Mutating a minibinder against S-adenosylmethionine decarboxylase

The target is S-adenosylmethionine decarboxylase from Myxococcota.

Target sequence: MAHGRHIKVLGRGSAALMGNAANVEAMLRSLIDILGMRILDKPHMYEVETEIAKLGVEPFEDEGGVTGVCVLSTSHCSIHTWPLRPFFVMDVYSCRDFDGVEVERHLRAALGAYDLQVTDVSAALEYKFESTPPRPELHA

Starting binder sequence: SDDEKAELFKALVKEVIKLVEEAGLPDAERIEGRLLKYLREIKKAVSIINNSEPGSPEYAIAKNALGYAMKKLAKQLAKALEKVAAQ

The two are predicted to dock like this:
Amino acid sequence: MAHGRHIKVLGRGSAALMGNAANVEAMLRSLIDILGMRILDKPHMYEVETEIAKLGVEPFEDEGGVTGVCVLSTSHCSIHTWPLRPFFVMDVYSCRDFDGVEVERHLRAALGAYDLQVTDVSAALEYKFESTPPRPELHA
Amino acid sequence: SDDEKAELFKALVKEVIKLVEEAGLPDAERIEGRLLKYLREIKKAVSIINNSEPGSPEYAIAKNALGYAMKKLAKQLAKALEKVAAQ
Repeated sequence: MAHGRHIKVLGRGSAALMGNAANVEAMLRSLIDILGMRILDKPHMYEVETEIAKLGVEPFEDEGGVTGVCVLSTSHCSIHTWPLRPFFVMDVYSCRDFDGVEVERHLRAALGAYDLQVTDVSAALEYKFESTPPRPELHA
Repeated sequence: SDDEKAELFKALVKEVIKLVEEAGLPDAERIEGRLLKYLREIKKAVSIINNSEPGSPEYAIAKNALGYAMKKLAKQLAKALEKVAAQ
């Protein structure tokens, strides 16, 4: 039985493409279609502005960027971009298998992505329920 | 040129900050911090561009960052002026 697939993608990309919330939304929607997933609600997209702490206090800085989340049928994906670094992190989980190479190809096309690091975390999706109780240390 | 654009944005930020402070906007510090952050990013990108080989990855990355930062700063300057005008 398929256990699904879950990948994390780290990478860089074009500041202009990653910093454009409409472009990132379009990327998520087309990725969902490519992977054959079913969207349950429109992607929730936020363009987060840079923030700087008050003067006279230790500077605290949030670079801002685009944050997007898609709720899919028993699945999800999310992305956070930092266009000025440039850098992004993406998380793709599906209850069914999918091709991570398709995800990489799509990110290269839609975000100008490069220096991609893909980590497959699907092993964490494996739940083993045993009908046999755990063996106690008492048999010694 | 990129240097001339950076100087123009510097002058615009200076004038808009003056107007924001004169208007007494309750979020003046947030507005000013955001404007100054994008201006700093523009200056950083221009410095990298001026000190890197055209056609290098470093140059291309900085040119893209410059375009993004200028677009963001122009948007934030316009928003700040709208708030000033609404006073």

All structures and binding effects here come from computation rather than measurement.

The starting design is our first template, and the first step puts lysine in place of its Arg40, which leaves predicted binding about the same. The arginine, on helix 2, forms a salt bridge with target Glu61, while the lysine finds no lasting partner. That bridge therefore seems dispensable. The template keeps Arg40.

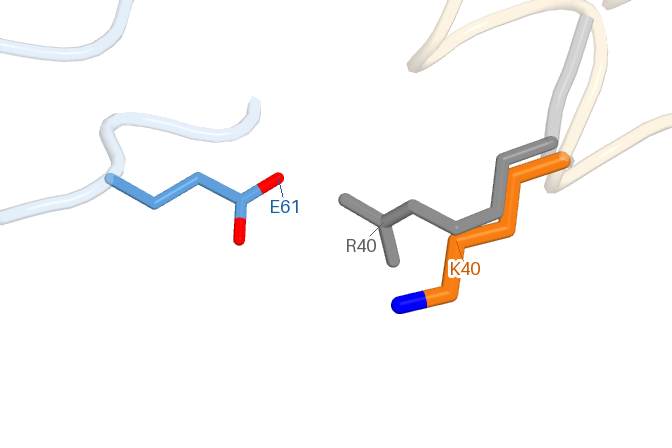
Lysine (orange) in place of Arg40 (gray), with target Glu61 in blue. Dashes in these pictures mark polar contacts in a single prediction; a bond that most other predictions lack is treated as absent in the text.

Next come glutamine in place of Tyr38 and asparagine in place of Lys72, and modelled binding drops sharply. In the template, Tyr38 hydrogen-bonds to target Glu49 and rests against Thr50, while Lys72, on helix 3, pairs with target Glu47 and Glu49. The variant cannot be placed reliably on the target. Small neutral amides may serve this acidic patch poorly, though the mutations cannot be judged separately. Neither is kept.

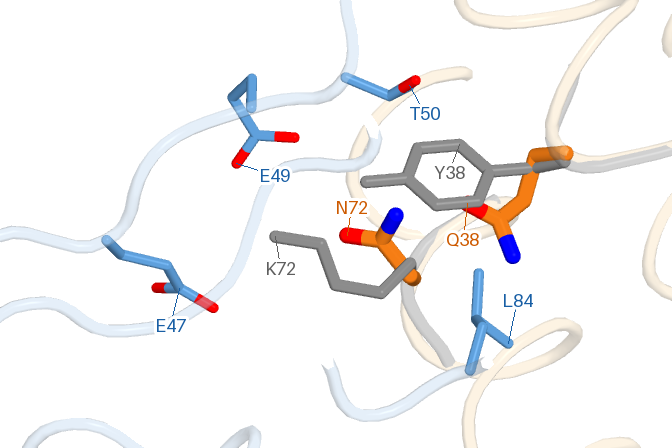
Glutamine in place of Tyr38 and asparagine in place of Lys72, overlaid on the template's pose, with target Glu47, Glu49 and Thr50.

With tryptophan in place of Ala65 and glutamate in place of Lys72, the predicted grip is far looser, and the template stands. Ala65 only grazes target Ala15 and Leu84, but an indole may need more room than is there. Glutamate at 72 would also face the target carboxylates that the lysine attracts. Without a dependable pose, both explanations remain inferences.

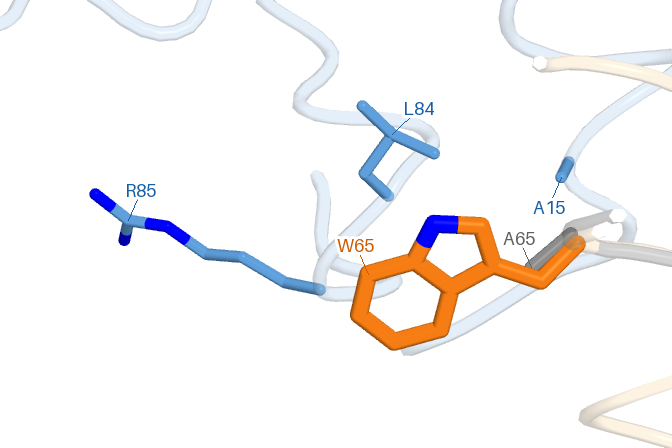
Tryptophan in place of Ala65, overlaid on the template's pose, with target Ala15, Leu84 and Arg85.

Once the binder has arginine in place of Lys37 and aspartate in place of Lys72, expected affinity is much lower. Lys37, on helix 2, lies against target Thr50 and forms a salt bridge with Glu61. The variant has no clear binding mode and is dropped. Since arginine preserves the charge, I suspect the reversal at 72, beside target Glu47 and Glu49, but nothing isolates it.

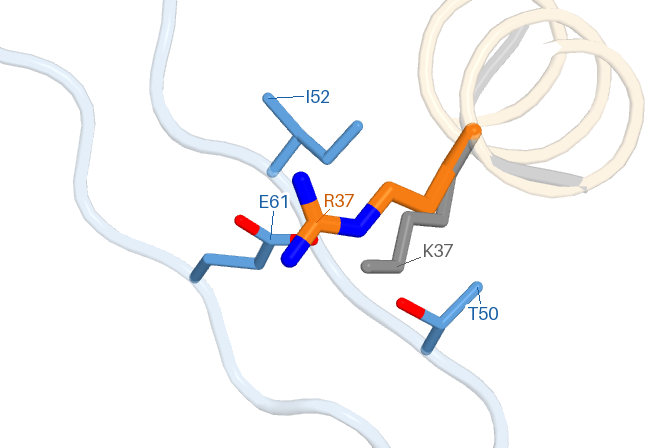
Arginine in place of Lys37, overlaid on the template's pose, with target Thr50, Ile52 and Glu61.

The interface with valine in place of Glu41 is predicted to be far less stable. Glu41 leans on target Leu84, which might seem to invite a hydrophobic residue, yet the variant fails to dock convincingly. Valine is shorter, uncharged and less comfortable in a helix, and any of these could matter. Glu41 stays.

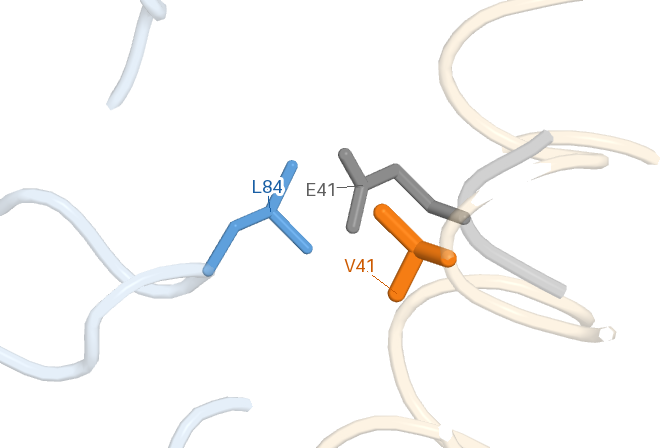
Valine in place of Glu41, with target Leu84.

Putting asparagine in place of Arg40 and methionine in place of Tyr68 makes computed binding much worse, so neither is retained. Tyr68, on helix 3, spreads across target Ala15, Gly19, Pro83 and Leu84. The variant's position is uncertain, but a flexible methionine probably substitutes poorly for that broad ring. Losing the bridge from Arg40 to target Glu61 is tolerated with lysine, although asparagine could carry its own cost in a helix.

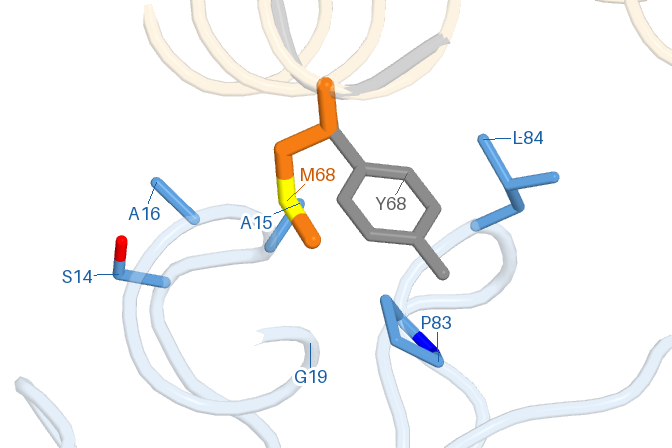
Methionine in place of Tyr68, overlaid on the template's pose, with target Ala15, Gly19, Pro83 and Leu84.

The next step tries lysine in place of Arg40 with tyrosine in place of Ala69, and predicted binding falls steeply. Ala69 just brushes target Leu84, and the variant yields no trustworthy complex. Because the lysine alone changes little, the tyrosine is the likely cause, perhaps by crowding the space between helix 3 and the target. The template is unchanged.

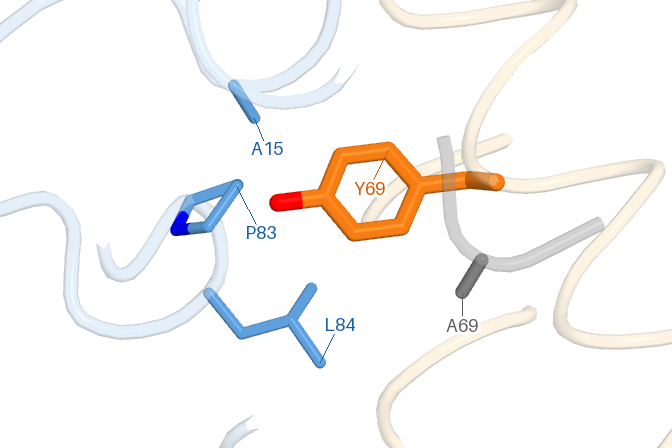
Tyrosine in place of Ala69, with target Ala15, Pro83 and Leu84.

With tyrosine in place of Gly33, the modelled hold on the target is much weaker. This glycine, on helix 2, makes no persistent contact, and the variant has no settled pose, so contacts do not explain the loss. The ring may be too large to sit beside the target loop around Ile52. The mutation is discarded.

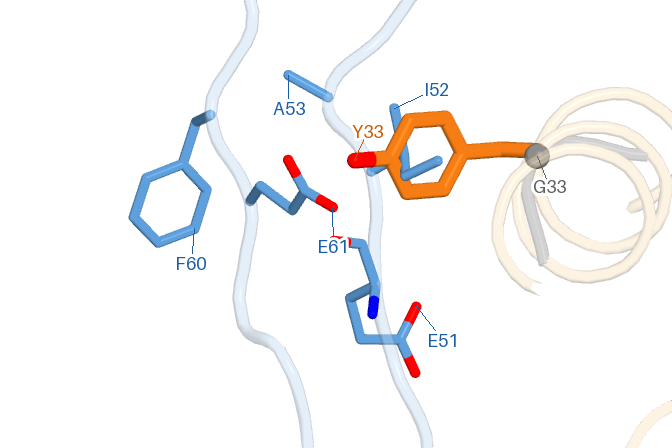
Tyrosine in place of Gly33, overlaid on the template's pose, with target Glu51, Ile52, Phe60 and Glu61.

Given tyrosine in place of Lys37 and valine in place of Glu41, affinity is expected to be far lower. The original residues meet target Thr50, Glu61 and Leu84, while their replacements cannot be located with confidence. The valine is already damaging alone, so we learn little about an aromatic ring at 37. Neither mutation goes forward.

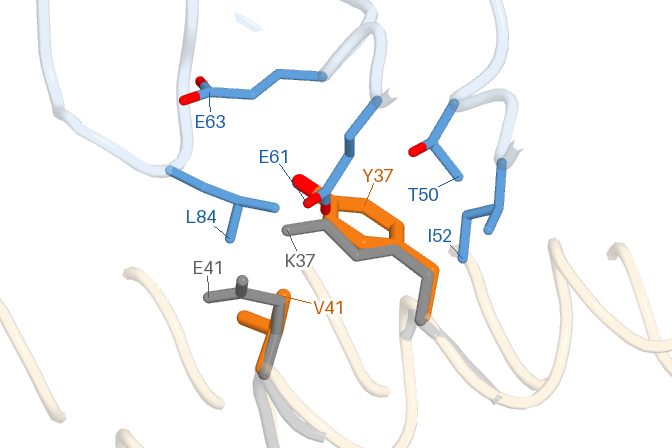
Tyrosine in place of Lys37 and valine in place of Glu41, overlaid on the template's pose, with target Thr50, Glu61 and Leu84.

With threonine in place of Gly33, the computed interface is about as stable as before. The threonine reaches target Ile52, while elsewhere binder Asn64 stops packing against target Ala15. Position 33 apparently has room for a modest side chain but gains little from this one, and the template keeps its glycine.

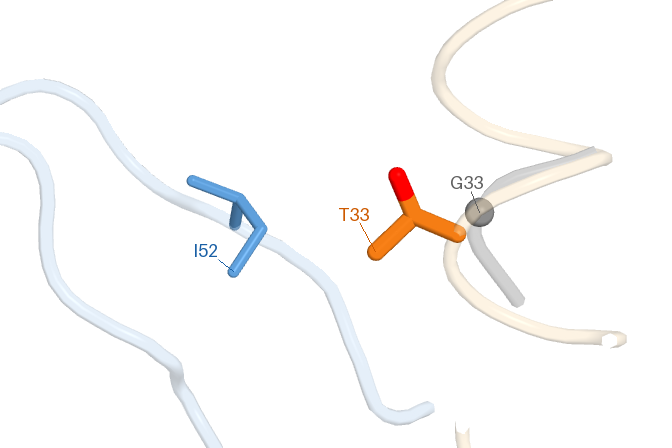
Threonine in place of Gly33, with target Ile52.

Lysine in place of Arg34, together with leucine in place of Glu41, makes predicted binding far worse. Arg34 lies along target Glu49 and Thr50, hydrogen-bonds to the Thr50 backbone and pairs with Glu51. Lysine may be unable to reproduce that network, and leucine, like valine, removes the charge at 41. No reliable structure emerges, either mutation could be responsible, and both are set aside.

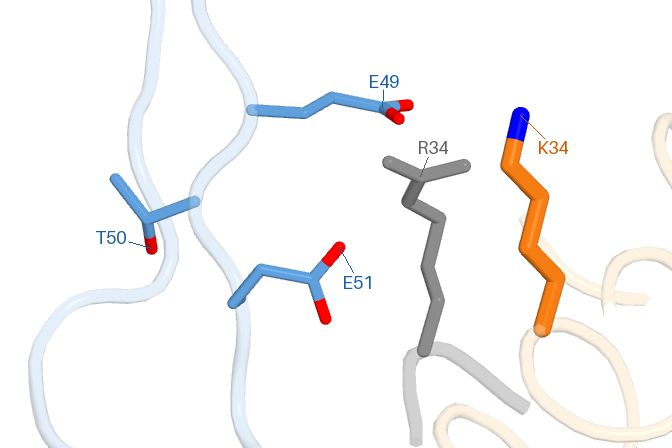
Lysine in place of Arg34, with target Glu49, Thr50 and Glu51.

Then come phenylalanine in place of Lys37 and valine in place of Ala65, and modelled binding rises sharply. Position 37 gives up its bridge to target Glu61, and the ring settles against Thr50, Ile52, Glu63 and Leu84. Val65 presses on target Leu84 and Pro86, where alanine offered little contact. Covering Leu84 from both helices plausibly explains the gain, though the credit cannot be divided. Nearby, target Glu49 trades binder Tyr38 and Lys72 for Arg34, Tyr38 hydrogen-bonds to target Thr50, and Asn64 loses its packing against target Ala15. This design becomes the template.

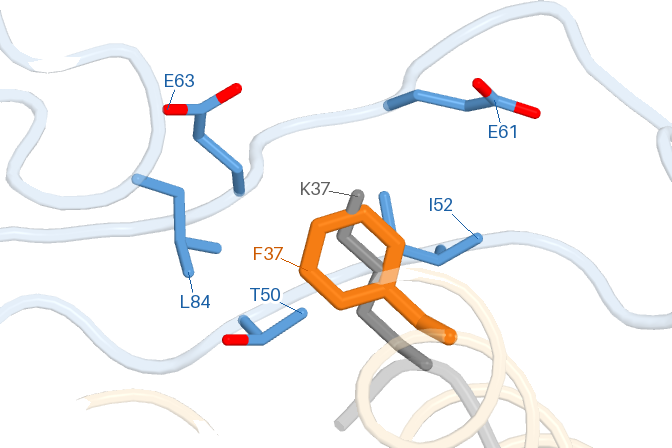
Phenylalanine in place of Lys37, with target Thr50, Ile52, Glu61, Glu63 and Leu84.

With leucine in place of Phe37 and histidine in place of Asn64, the predicted grip is much looser than the new template's. Asn64 hydrogen-bonds to target Ser14 and the backbone of Ala15 and Ala16. A bulkier histidine may not fit there, and leucine may cover less of the patch between target Thr50 and Leu84 than phenylalanine does. The pose is too uncertain to check either idea, and the template stands.

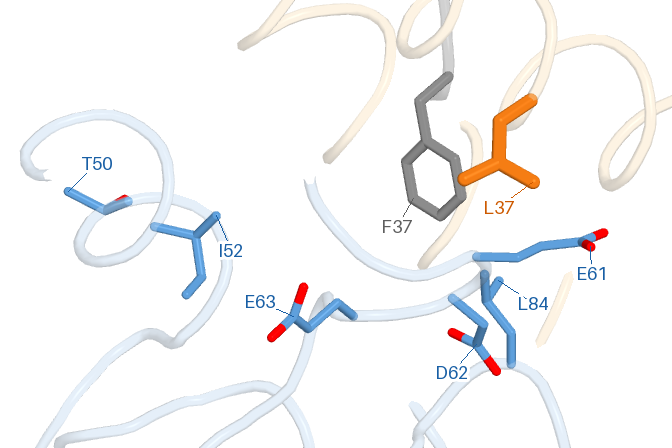
Leucine in place of Phe37, with target Thr50, Ile52, Glu63 and Leu84.

Once there is serine in place of Tyr68 and tyrosine in place of Lys75, computed affinity is far lower. Lys75 pairs with target Glu47 in the starting design but has no stable partner in this template. I therefore lean toward the loss of the Tyr68 ring from target Ala15, Gly19, Pro83 and Leu84 as the cause, although the variant gives no credible pose. It is not carried forward.

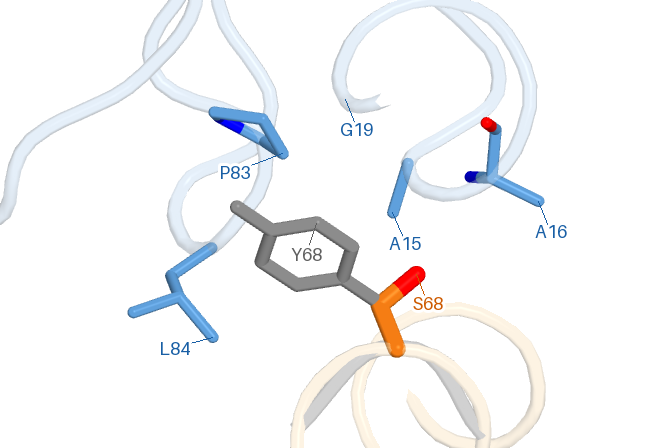
Serine in place of Tyr68, overlaid on the template's pose, with target Ala15, Gly19, Pro83 and Leu84.

The interface with arginine in place of Pro57 is predicted to be more stable. The proline, early in helix 3, has no regular contact, whereas arginine reaches across to lie against target Tyr114 and pair with Asp115. These additions seem to outweigh the nearby positive charge of target Arg12. Target Glu49 switches from binder Arg34 back to Lys72, and Tyr38 loses its hydrogen bond to target Thr50. Arg57 joins the template.

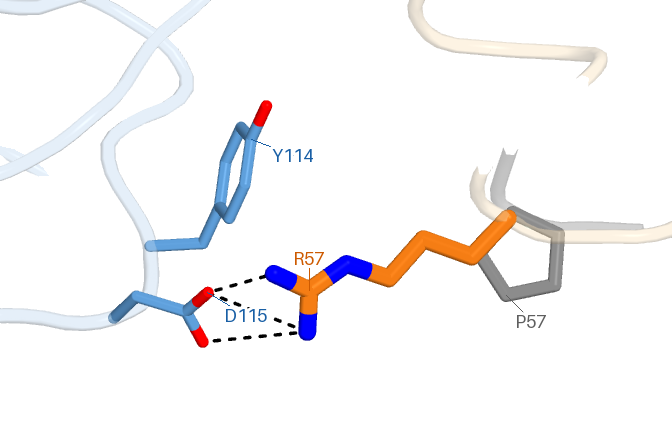
Arginine in place of Pro57, with target Tyr114 and Asp115.

Asparagine in place of Ala45, with aspartate in place of Asn64, makes modelled binding better. Position 45 has no sustained contact before or after. Asp64 keeps the hydrogen bonds to target Ser14 and the Ala15 and Ala16 backbone, and adds packing against Ser14 and Ala15. A carboxylate suits the exposed backbone amides at the start of a helix, which makes it the likelier contributor, though it is never tested alone. Binder Arg34 again takes target Glu49 from Lys72, and Tyr38 regains its bond to target Thr50. Both mutations are kept.

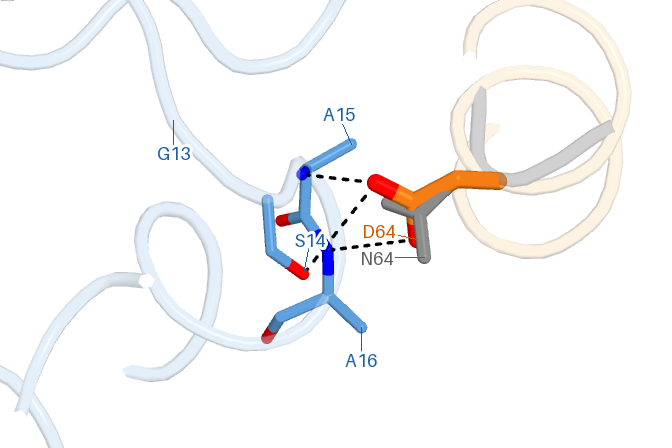
Aspartate in place of Asn64, with target Gly13, Ser14, Ala15 and Ala16.

The best design overall carries Phe37, Asn45, Arg57, Asp64 and Val65. It is predicted to bind far better than the starting design, with a confidently modelled interface.

Final sequence: SDDEKAELFKALVKEVIKLVEEAGLPDAERIEGRLLFYLREIKKNVSIINNSEPGSREYAIAKDVLGYAMKKLAKQLAKALEKVAAQ

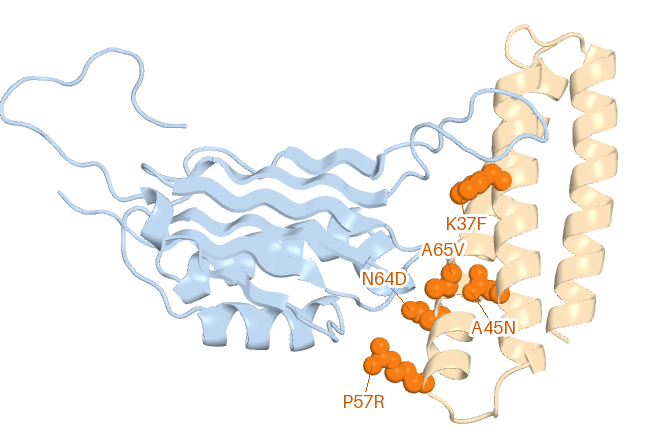
The final complex, with the target in pale blue, the binder in pale orange and the mutated side chains as orange spheres.

The predictions favor a hydrophobic center around target Leu84, built from binder Phe37, Val65 and Tyr68. Beside it they favor keeping Glu41, which touches that leucine and, in the final design, pairs with target Arg85. The target's acidic stretch from Glu47 to Glu51 is met by basic and hydrogen-bonding side chains: Arg30, Arg34, Tyr38, Lys72 and Gln76. Elsewhere, a compact hydrogen-bond acceptor at 64, probably best an aspartate, suits the target helix beginning at Ala15, and arginine at 57 extends the interface to target Tyr114 and Asp115.

The predictions argue against valine at 41 and tyrosine at 33 or, most likely, 69. On the weaker evidence of paired mutations, they also discourage tryptophan at 65, removing the ring at 68, and neutralizing or reversing the charge at 72.